Substitutions in a minibinder against a MIP18 family-like protein

The binder covers a surface made mostly of loops, with a few short helical stretches, on a MIP18 family-like domain-containing protein from Actinomycetota. Tryptophan, methionine and proline line one part of it, and leucine and phenylalanine another, with glutamates nearby. All structures here are models, and the binding effects estimated from them have not been tested in the lab.

Target sequence: MTDANVTIPPLDDVEEAMRDVVDPELGINVVDLGLVYGIEIDDEAVATVNMTLTSAACPLTDVIEEQTRSALVRSGLCSDLKINWVWMPPWGPEKITDDGREQLRALGFTV

Starting binder, 89 residues: GLYEEAEALLEEYAERYVDAIGEEDEPEVEREALEAIREAADKFMKAYYRKKGFSKEEVRRIMEEYGETFLDSMIFEFQVRVRRLRRAR

A model of the two together, with the target as the first chain:
Amino acid sequence: MTDANVTIPPLDDVEEAMRDVVDPELGINVVDLGLVYGIEIDDEAVATVNMTLTSAACPLTDVIEEQTRSALVRSGLCSDLKINWVWMPPWGPEKITDDGREQLRALGFTV
Amino acid sequence: GLYEEAEALLEEYAERYVDAIGEEDEPEVEREALEAIREAADKFMKAYYRKKGFSKEEVRRIMEEYGETFLDSMIFEFQVRVRRLRRAR
């Protein structure tokens, strides 16, 4: 029996919860924008999320961190959160999912 | 700082472009914005990765591999700002 006070969520559940985190400028979730490079969950149920932004000129880290904490920690899914902001590799529009492209086209973007 | 410089440049050119929409000089203003963004992207990448501790040679390789991707990201952000500014009018 592992530590009875720690329930480690399935990775798929954490990935799905990240769809509740949206870019506040676009209203499109960070998974569909291709901003989540990876998620690691340790044996204390602490999530480390490797994330980027659409460019270094985008000043939304605080908003995204607060939404991510709400989706993963305040929800009870994870015990704590660490966000590792990465720019390597730099994000490009090719990382946007098919669903993200459809939403962006509905907003008038050419993608 | 470096982020603020990039943000200010994108905002300035997005404002100029939005003001030009529907005017005779719209295509020229757009071209000027995209050219400025290309130059800014190269400058930003060099400064950013040097500040993160990458050597000059490492930065050169990063720019060879990812330069167009980074430019595309800044053009995307330019388009986001144009959309927001148009909707605010």

The binder meets the target mainly through helix 3, with additional contacts from helices 1 and 2. Each variant is built on and compared with the reference, meaning the best design so far. Substitutions always refer to the binder.

1. Y3I/T69S/F76R. In helix 1, Y3 touches target A56. In helix 3, T69 rests on target P90, and F76 sits among target L26, T54, W91, I96 and L104. The variant is predicted to bind worse, and it docks differently. I3 moves to target M88 and P89, S69 hydrogen-bonds to the target T54 backbone, and R76 only grazes target C58. A charged arginine probably suits the greasy F76 site poorly, though the three effects cannot be separated.

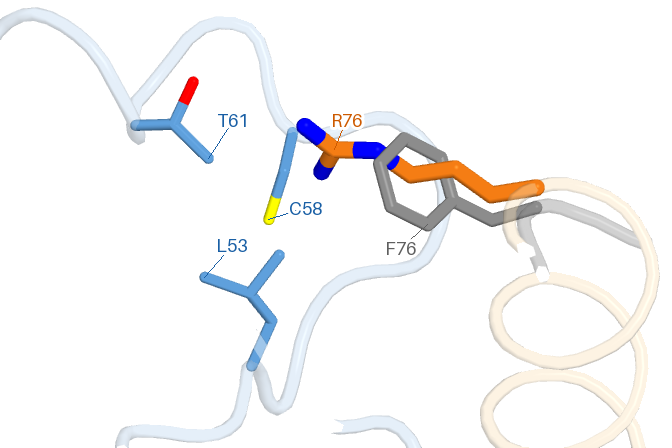
F76R with target L53, C58 and T61 and the old binder laid onto the new pose; in all close-ups the old side chain is gray, the new one orange and the target's residues blue. Each close-up shows one of several predicted models, with close polar atoms joined by dashes; the text counts only contacts that most of the models share.

2. Y48F/Y66K. Y48 in helix 2 lies against target W87 and hydrogen-bonds to it, while Y66 in helix 3 covers target M88, P89 and P90. The pair underperforms in silico. F48 stays against W87 without the hydrogen bond, and K66 reaches only P90. A thin lysine is plausibly a poor replacement for a ring spread across methionine and prolines, but either substitution could contribute.

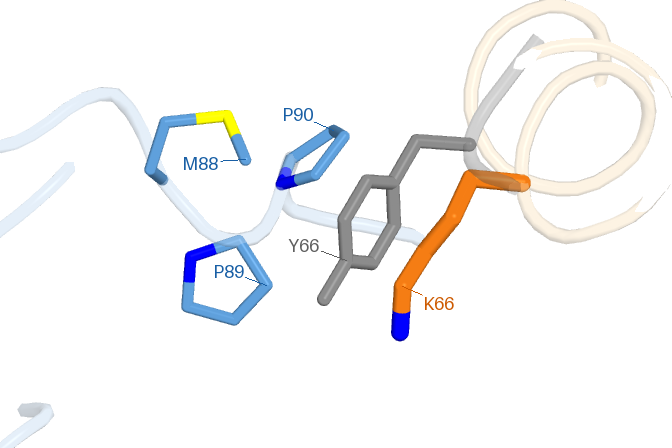
Y66K beside target M88, P89 and P90.

3. T69R. This replaces the small threonine on target P90 with a long, positive side chain. It is predicted to impair binding. R69 hydrogen-bonds to the target P90 backbone, touches W91 and G92, and forms a salt bridge with E94, but it also comes close to target K95. Repulsion from that lysine and the cost of immobilizing a flexible arginine may outweigh the added contacts.

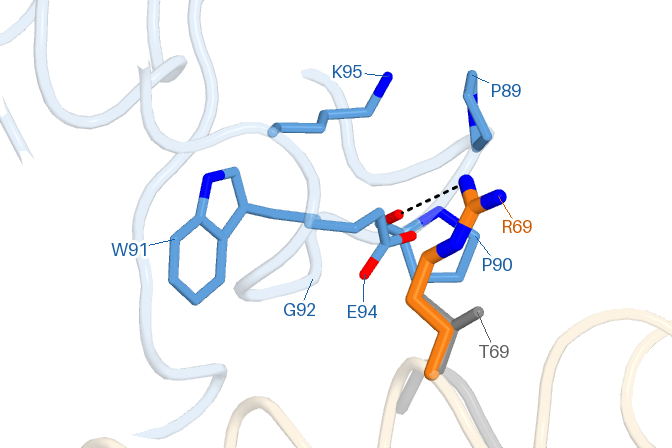
T69R with target P89, P90, W91, G92, E94 and K95.

4. R83P. Late in helix 3, R83 lies against target L107 and F109 and hydrogen-bonds to the L107 backbone. The proline variant is predicted to bind worse. P83 keeps only F109. Elsewhere, binder Y48 and F76 lose nonpolar contact with target W87 and T54 respectively, Y3 trades target A56 for C58, and E77 picks up A56. Proline lacks the backbone NH that a helix needs, so local distortion may explain these scattered changes.

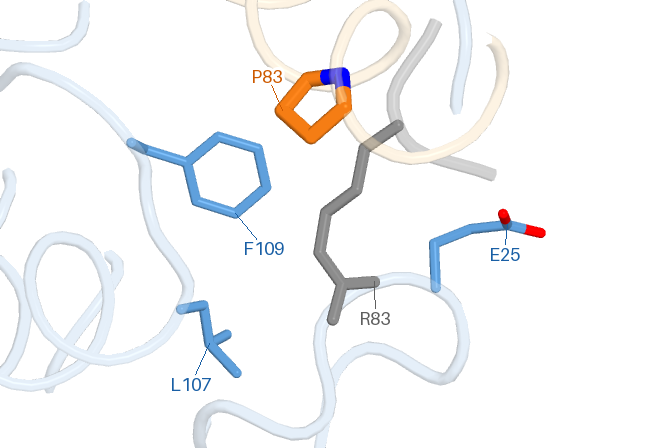
R83P near target E25, L107 and F109.

5. I62L. The isoleucine, in helix 3, touches target M88. Swapping it for its isomer leaves predicted binding about the same. L62 meets the same methionine, suggesting that either branching pattern fits. The hydrogen bond from binder R83 to the target L107 backbone disappears with no evident cost.

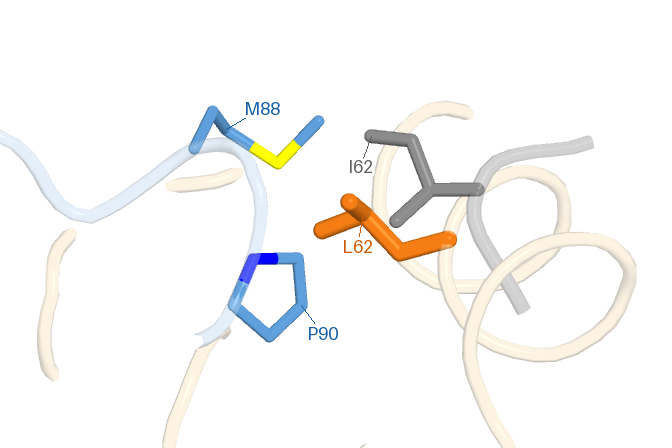
I62L with target M88 and P90.

6. V80I. V80 in helix 3 contacts target L26 and F109, and isoleucine adds one carbon. The variant performs on a par with the reference in silico. I80 has the same partners, so the extra bulk seems to fit without reaching anything new.

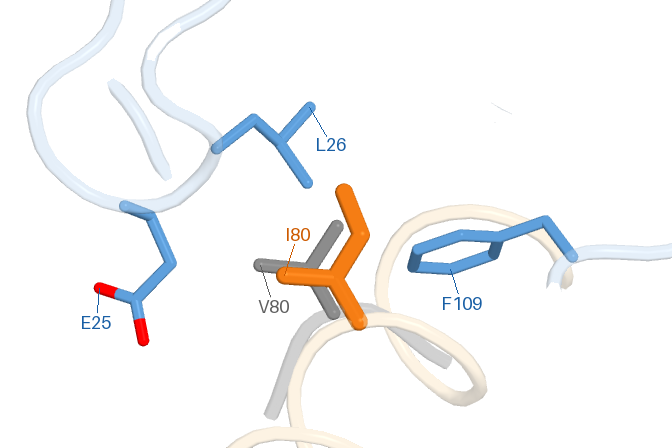
V80I alongside target E25, L26 and F109.

7. T69V. The threonine on target P90 exchanges its hydroxyl for a methyl. Predicted binding is essentially unchanged. V69 keeps P90 and also touches target E94. Taken with T69R, this suggests that compact size matters more here than the hydroxyl does.

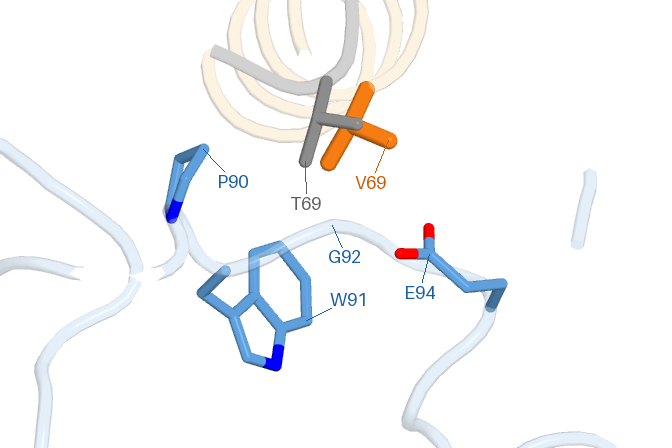
T69V with target P90, W91, G92 and E94.

8. L10A. L10 belongs to helix 1 and only brushes target A57. Shortening it is predicted to impair binding severely. A10 has no lasting contact with the target, but losing so faint a touch hardly explains the result. The leucine may instead support the binder's own core and hold its helices in position.

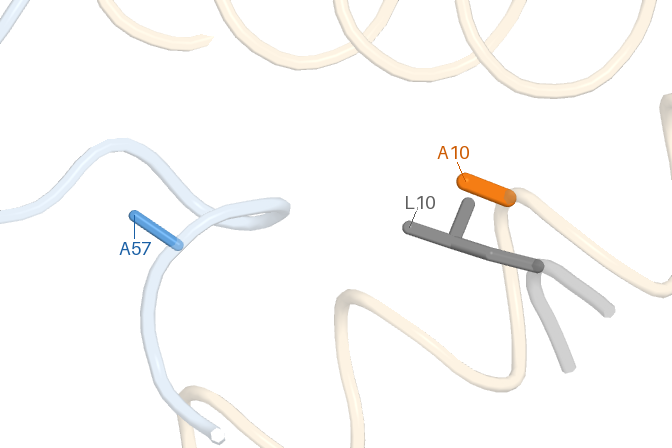
L10A near target A57.

9. Q79K. Q79 in helix 3 leans on target F109. With lysine there, the design is predicted to bind about as well. K79 retains the contact, probably because both side chains can lay methylene groups against the ring.

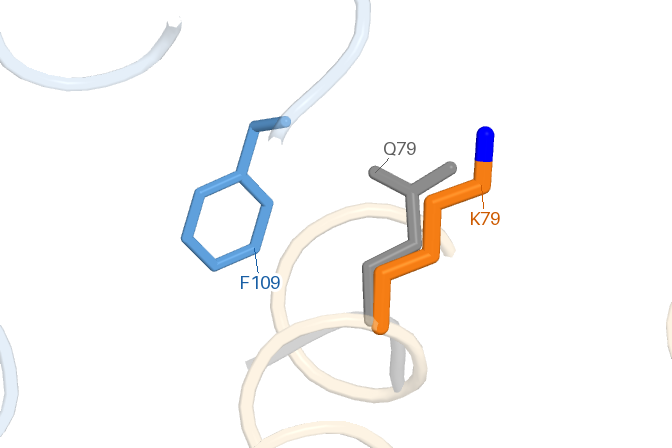
Q79K beside target F109.

10. T69N/F70M/E77Q. All three are in helix 3, where T69 and F70 touch target P90 and E77 hydrogen-bonds to target T54. This combination underperforms the reference in silico. N69 hydrogen-bonds to the P90 backbone, and M70 makes no lasting contact. Q77 bonds to the target T54 backbone and touches T54 and S55, while binder F76 gains target F109. Reduced nonpolar cover on P90 is a plausible cause, although no substitution is isolated.

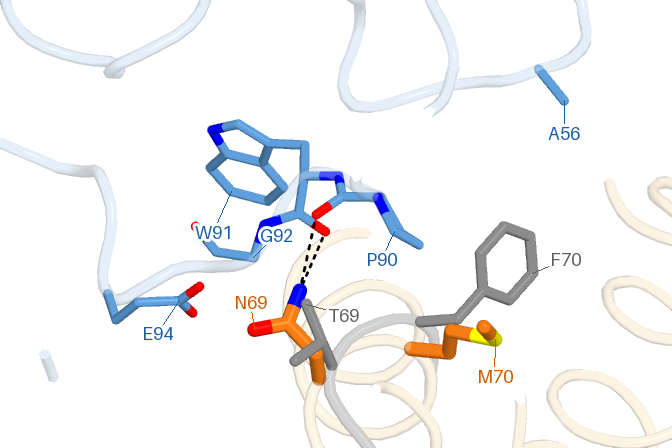
T69N and F70M with target A56, P90, W91, G92 and E94.

11. M63A. M63 is in helix 3 and has no persistent contact with the target. The substitution is predicted to improve binding, and this variant becomes the reference. A63 makes no such contact either, but binder F76 now reaches target F109 and V111, and E77 reaches target A56. R83 gives up its bond to the target L107 backbone. The benefit looks indirect, perhaps because a small, helix-favoring alanine lets helix 3 settle differently.

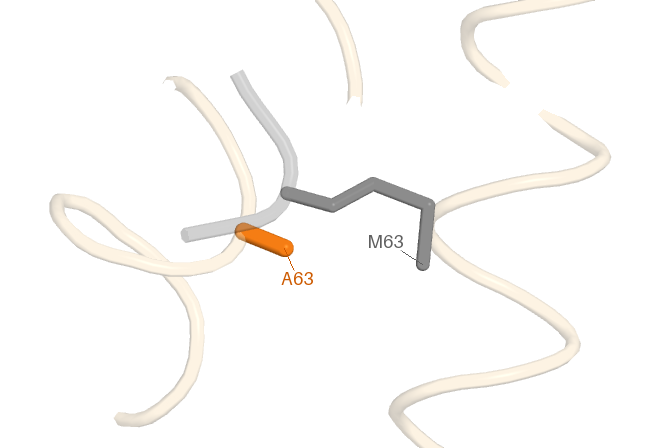
M63A, with no target residue close enough to be drawn.

12. P27E/Y48F. Both are in helix 2. P27 is clear of the target, and in the current reference Y48 only skims target W87. The pair outperforms the reference in silico and is carried forward. E27 remains off the interface, while F48 lies properly against W87. Better ring contact could help, as could replacing a helical proline. Y48F also appears in variant 2, which points to Y66K as the liability there, though the background differs.

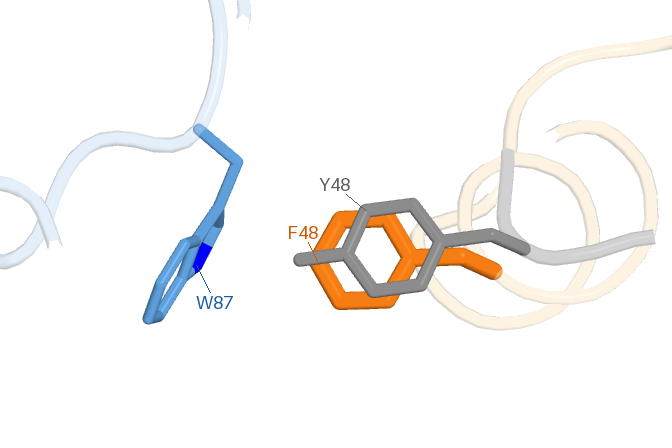
Y48F next to target W87.

13. F76Y. F76 now contacts target L26, T54, W91, L104, F109 and V111. Adding a hydroxyl has little effect on predicted binding, so phenylalanine stays. Y76 gains target I96 while losing L26 and V111, and binder F48 picks up target S55. The site apparently accepts either aromatic ring.

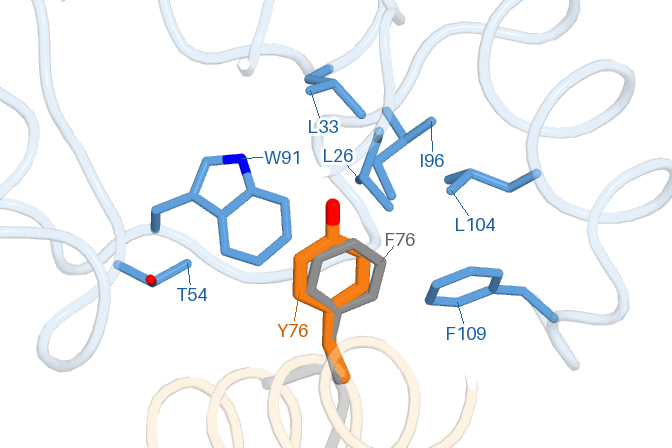
F76Y among target L26, L33, T54, W91, I96, L104 and F109.

14. F44H/R81E/L85A. F44 in helix 2 touches target A56 in the starting design but no longer holds that contact. R81 and L85 in helix 3 are also off the interface. The variant is predicted to bind better and takes over as the reference. None of the new residues engages the target steadily. However, binder F76 gains target I96, and E77 gains hydrogen bonds to the backbone of target S55 and A56. A subtle repositioning of helix 3 may be responsible, but no single substitution can be credited.

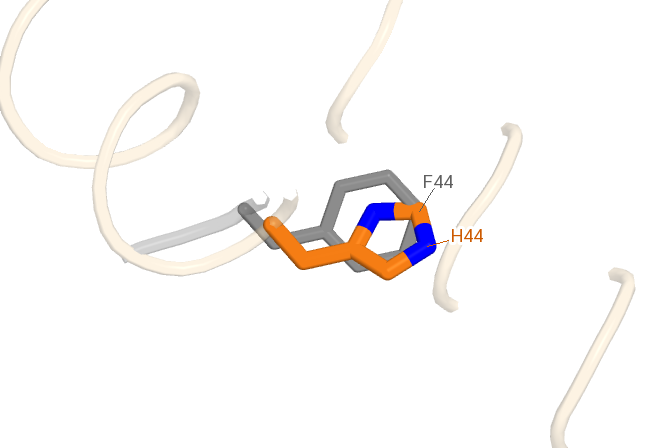
F44H, with no target residue near enough to be shown.

15. F54Y. Binder F54, in the loop between helices 2 and 3, rests against target M88. The tyrosine version comes out roughly level in silico. Y54 makes only glancing contact with M88, and the hydrogen bonds from binder Y3 and E77 to the backbones of target S55 and A56, respectively, are lost. These contacts may be marginal, since their loss hardly registers.

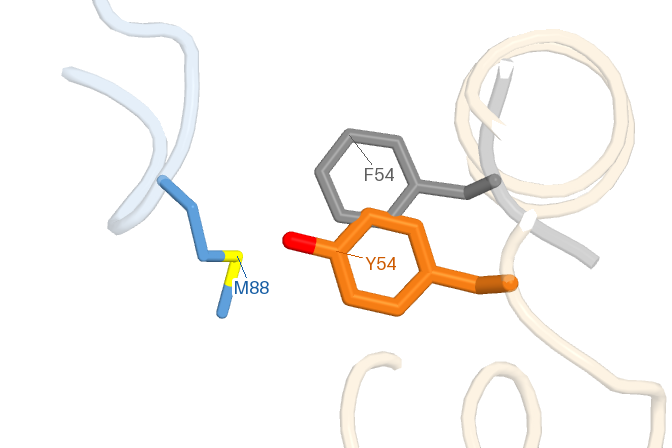
F54Y beside target M88.

16. K43R. K43 in helix 2 has no regular partner on the target. The substitution is predicted to be about neutral for binding. R43 has no partner either, and preserving a positive charge away from the interface probably disturbs little.

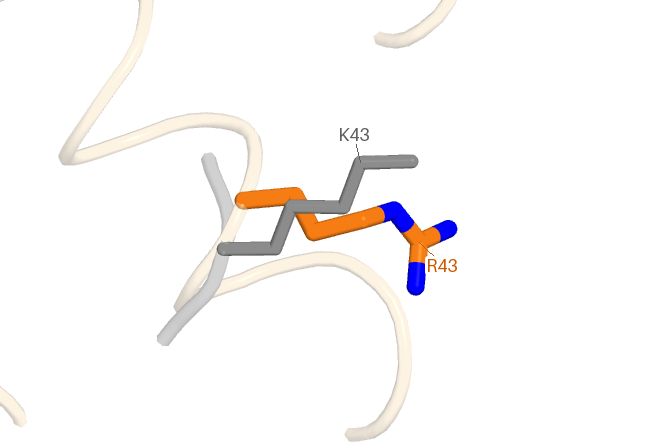
K43R, with no target residue within drawing range.

17. F76L/Q79D. F76 is surrounded by target L26, W91, I96, L104, F109 and V111. Q79 touches target F109 and T110 and hydrogen-bonds to the T110 backbone. Together, the substitutions are predicted to impair binding. L76 reaches just W91 and P93, and D79 just F109. Binder T69 also loses target P90, and Y3 and E77 lose their bonds to the target S55 backbone. Leucine likely underfills the aromatic site, while the short aspartate lacks glutamine's reach and hydrogen-bond donor. Either or both could matter.

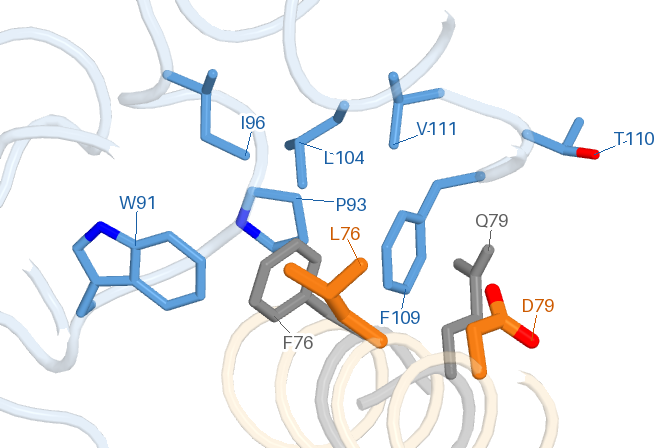
F76L and Q79D with target W91, P93, I96, L104, F109, T110 and V111.

18. D72H/F76M/R84P. Along helix 3, D72 touches target P93 near the like-charged E94, F76 fills its hydrophobic site, and R84 forms a salt bridge with target E25. The variant is predicted to bind far worse, and its pose shifts. None of the replacements keeps a stable target contact. Binder Q79 also loses its bond to the target T110 backbone, and R83 leaves target L107. Removing the ring and the salt bridge while putting proline into the helix probably compounds the damage, but the individual shares are unknown.

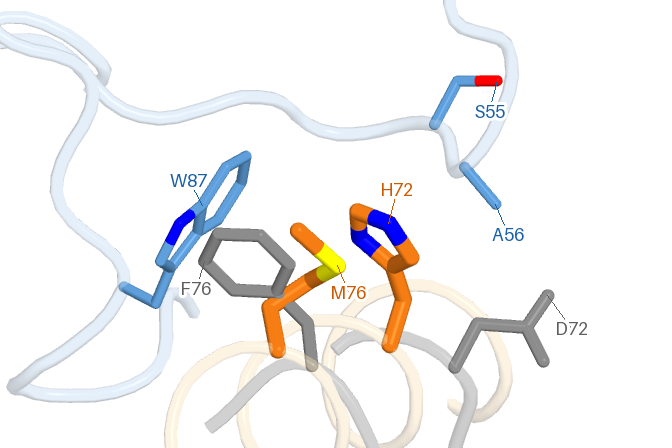
F76M and D72H with target S55, A56 and W87, the old binder laid onto the new pose.

The best design overall is variant 14, which carries P27E/F44H/Y48F/M63A/R81E/L85A relative to the start. It is predicted to bind far better than the starting design, and its interface is modeled with confidence. Of the substituted positions, only F48 holds a steady contact with the target.

Final binder: GLYEEAEALLEEYAERYVDAIGEEDEEEVEREALEAIREAADKHMKAFYRKKGFSKEEVRRIAEEYGETFLDSMIFEFQVEVRRARRAR

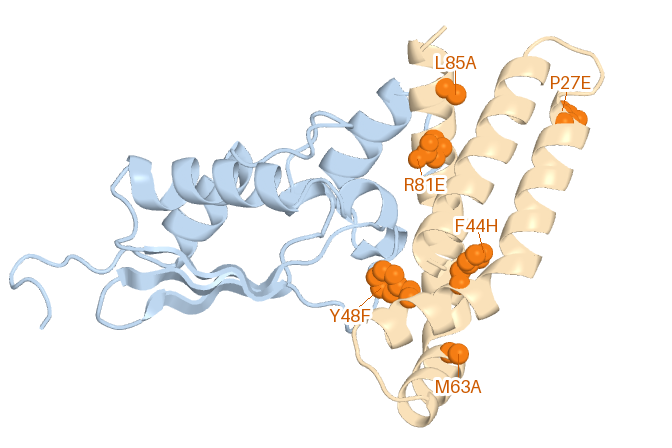
The whole final complex, with the target pale blue, the binder pale orange and the side chains that differ from the start as orange spheres.

For this target, the predictions favor an aromatic ring, phenylalanine or tyrosine, at binder position 76, within the patch formed by target L26, W91, I96, L104, F109 and V111. Beside it, target F109 accepts valine or isoleucine at binder 80 and glutamine or lysine at 79. The target's W87 to P90 loop is best covered by rings at binder 48, 49, 54 and 66, an aliphatic residue at 62 and a compact threonine or valine at 69. The best model also has binder E77 hydrogen-bonded to target S55 and A56, and R83 and R84 engaging target E25, although those bonds are not tested in isolation.

The predictions argue against arginine at binder 69, proline late in helix 3 and trimming L10 to alanine. Variants with lysine at 66 or a nonaromatic residue at 76 also fare worse, always in combination with other substitutions. Positions off the interface deserve attention too, since every predicted gain includes a change at one.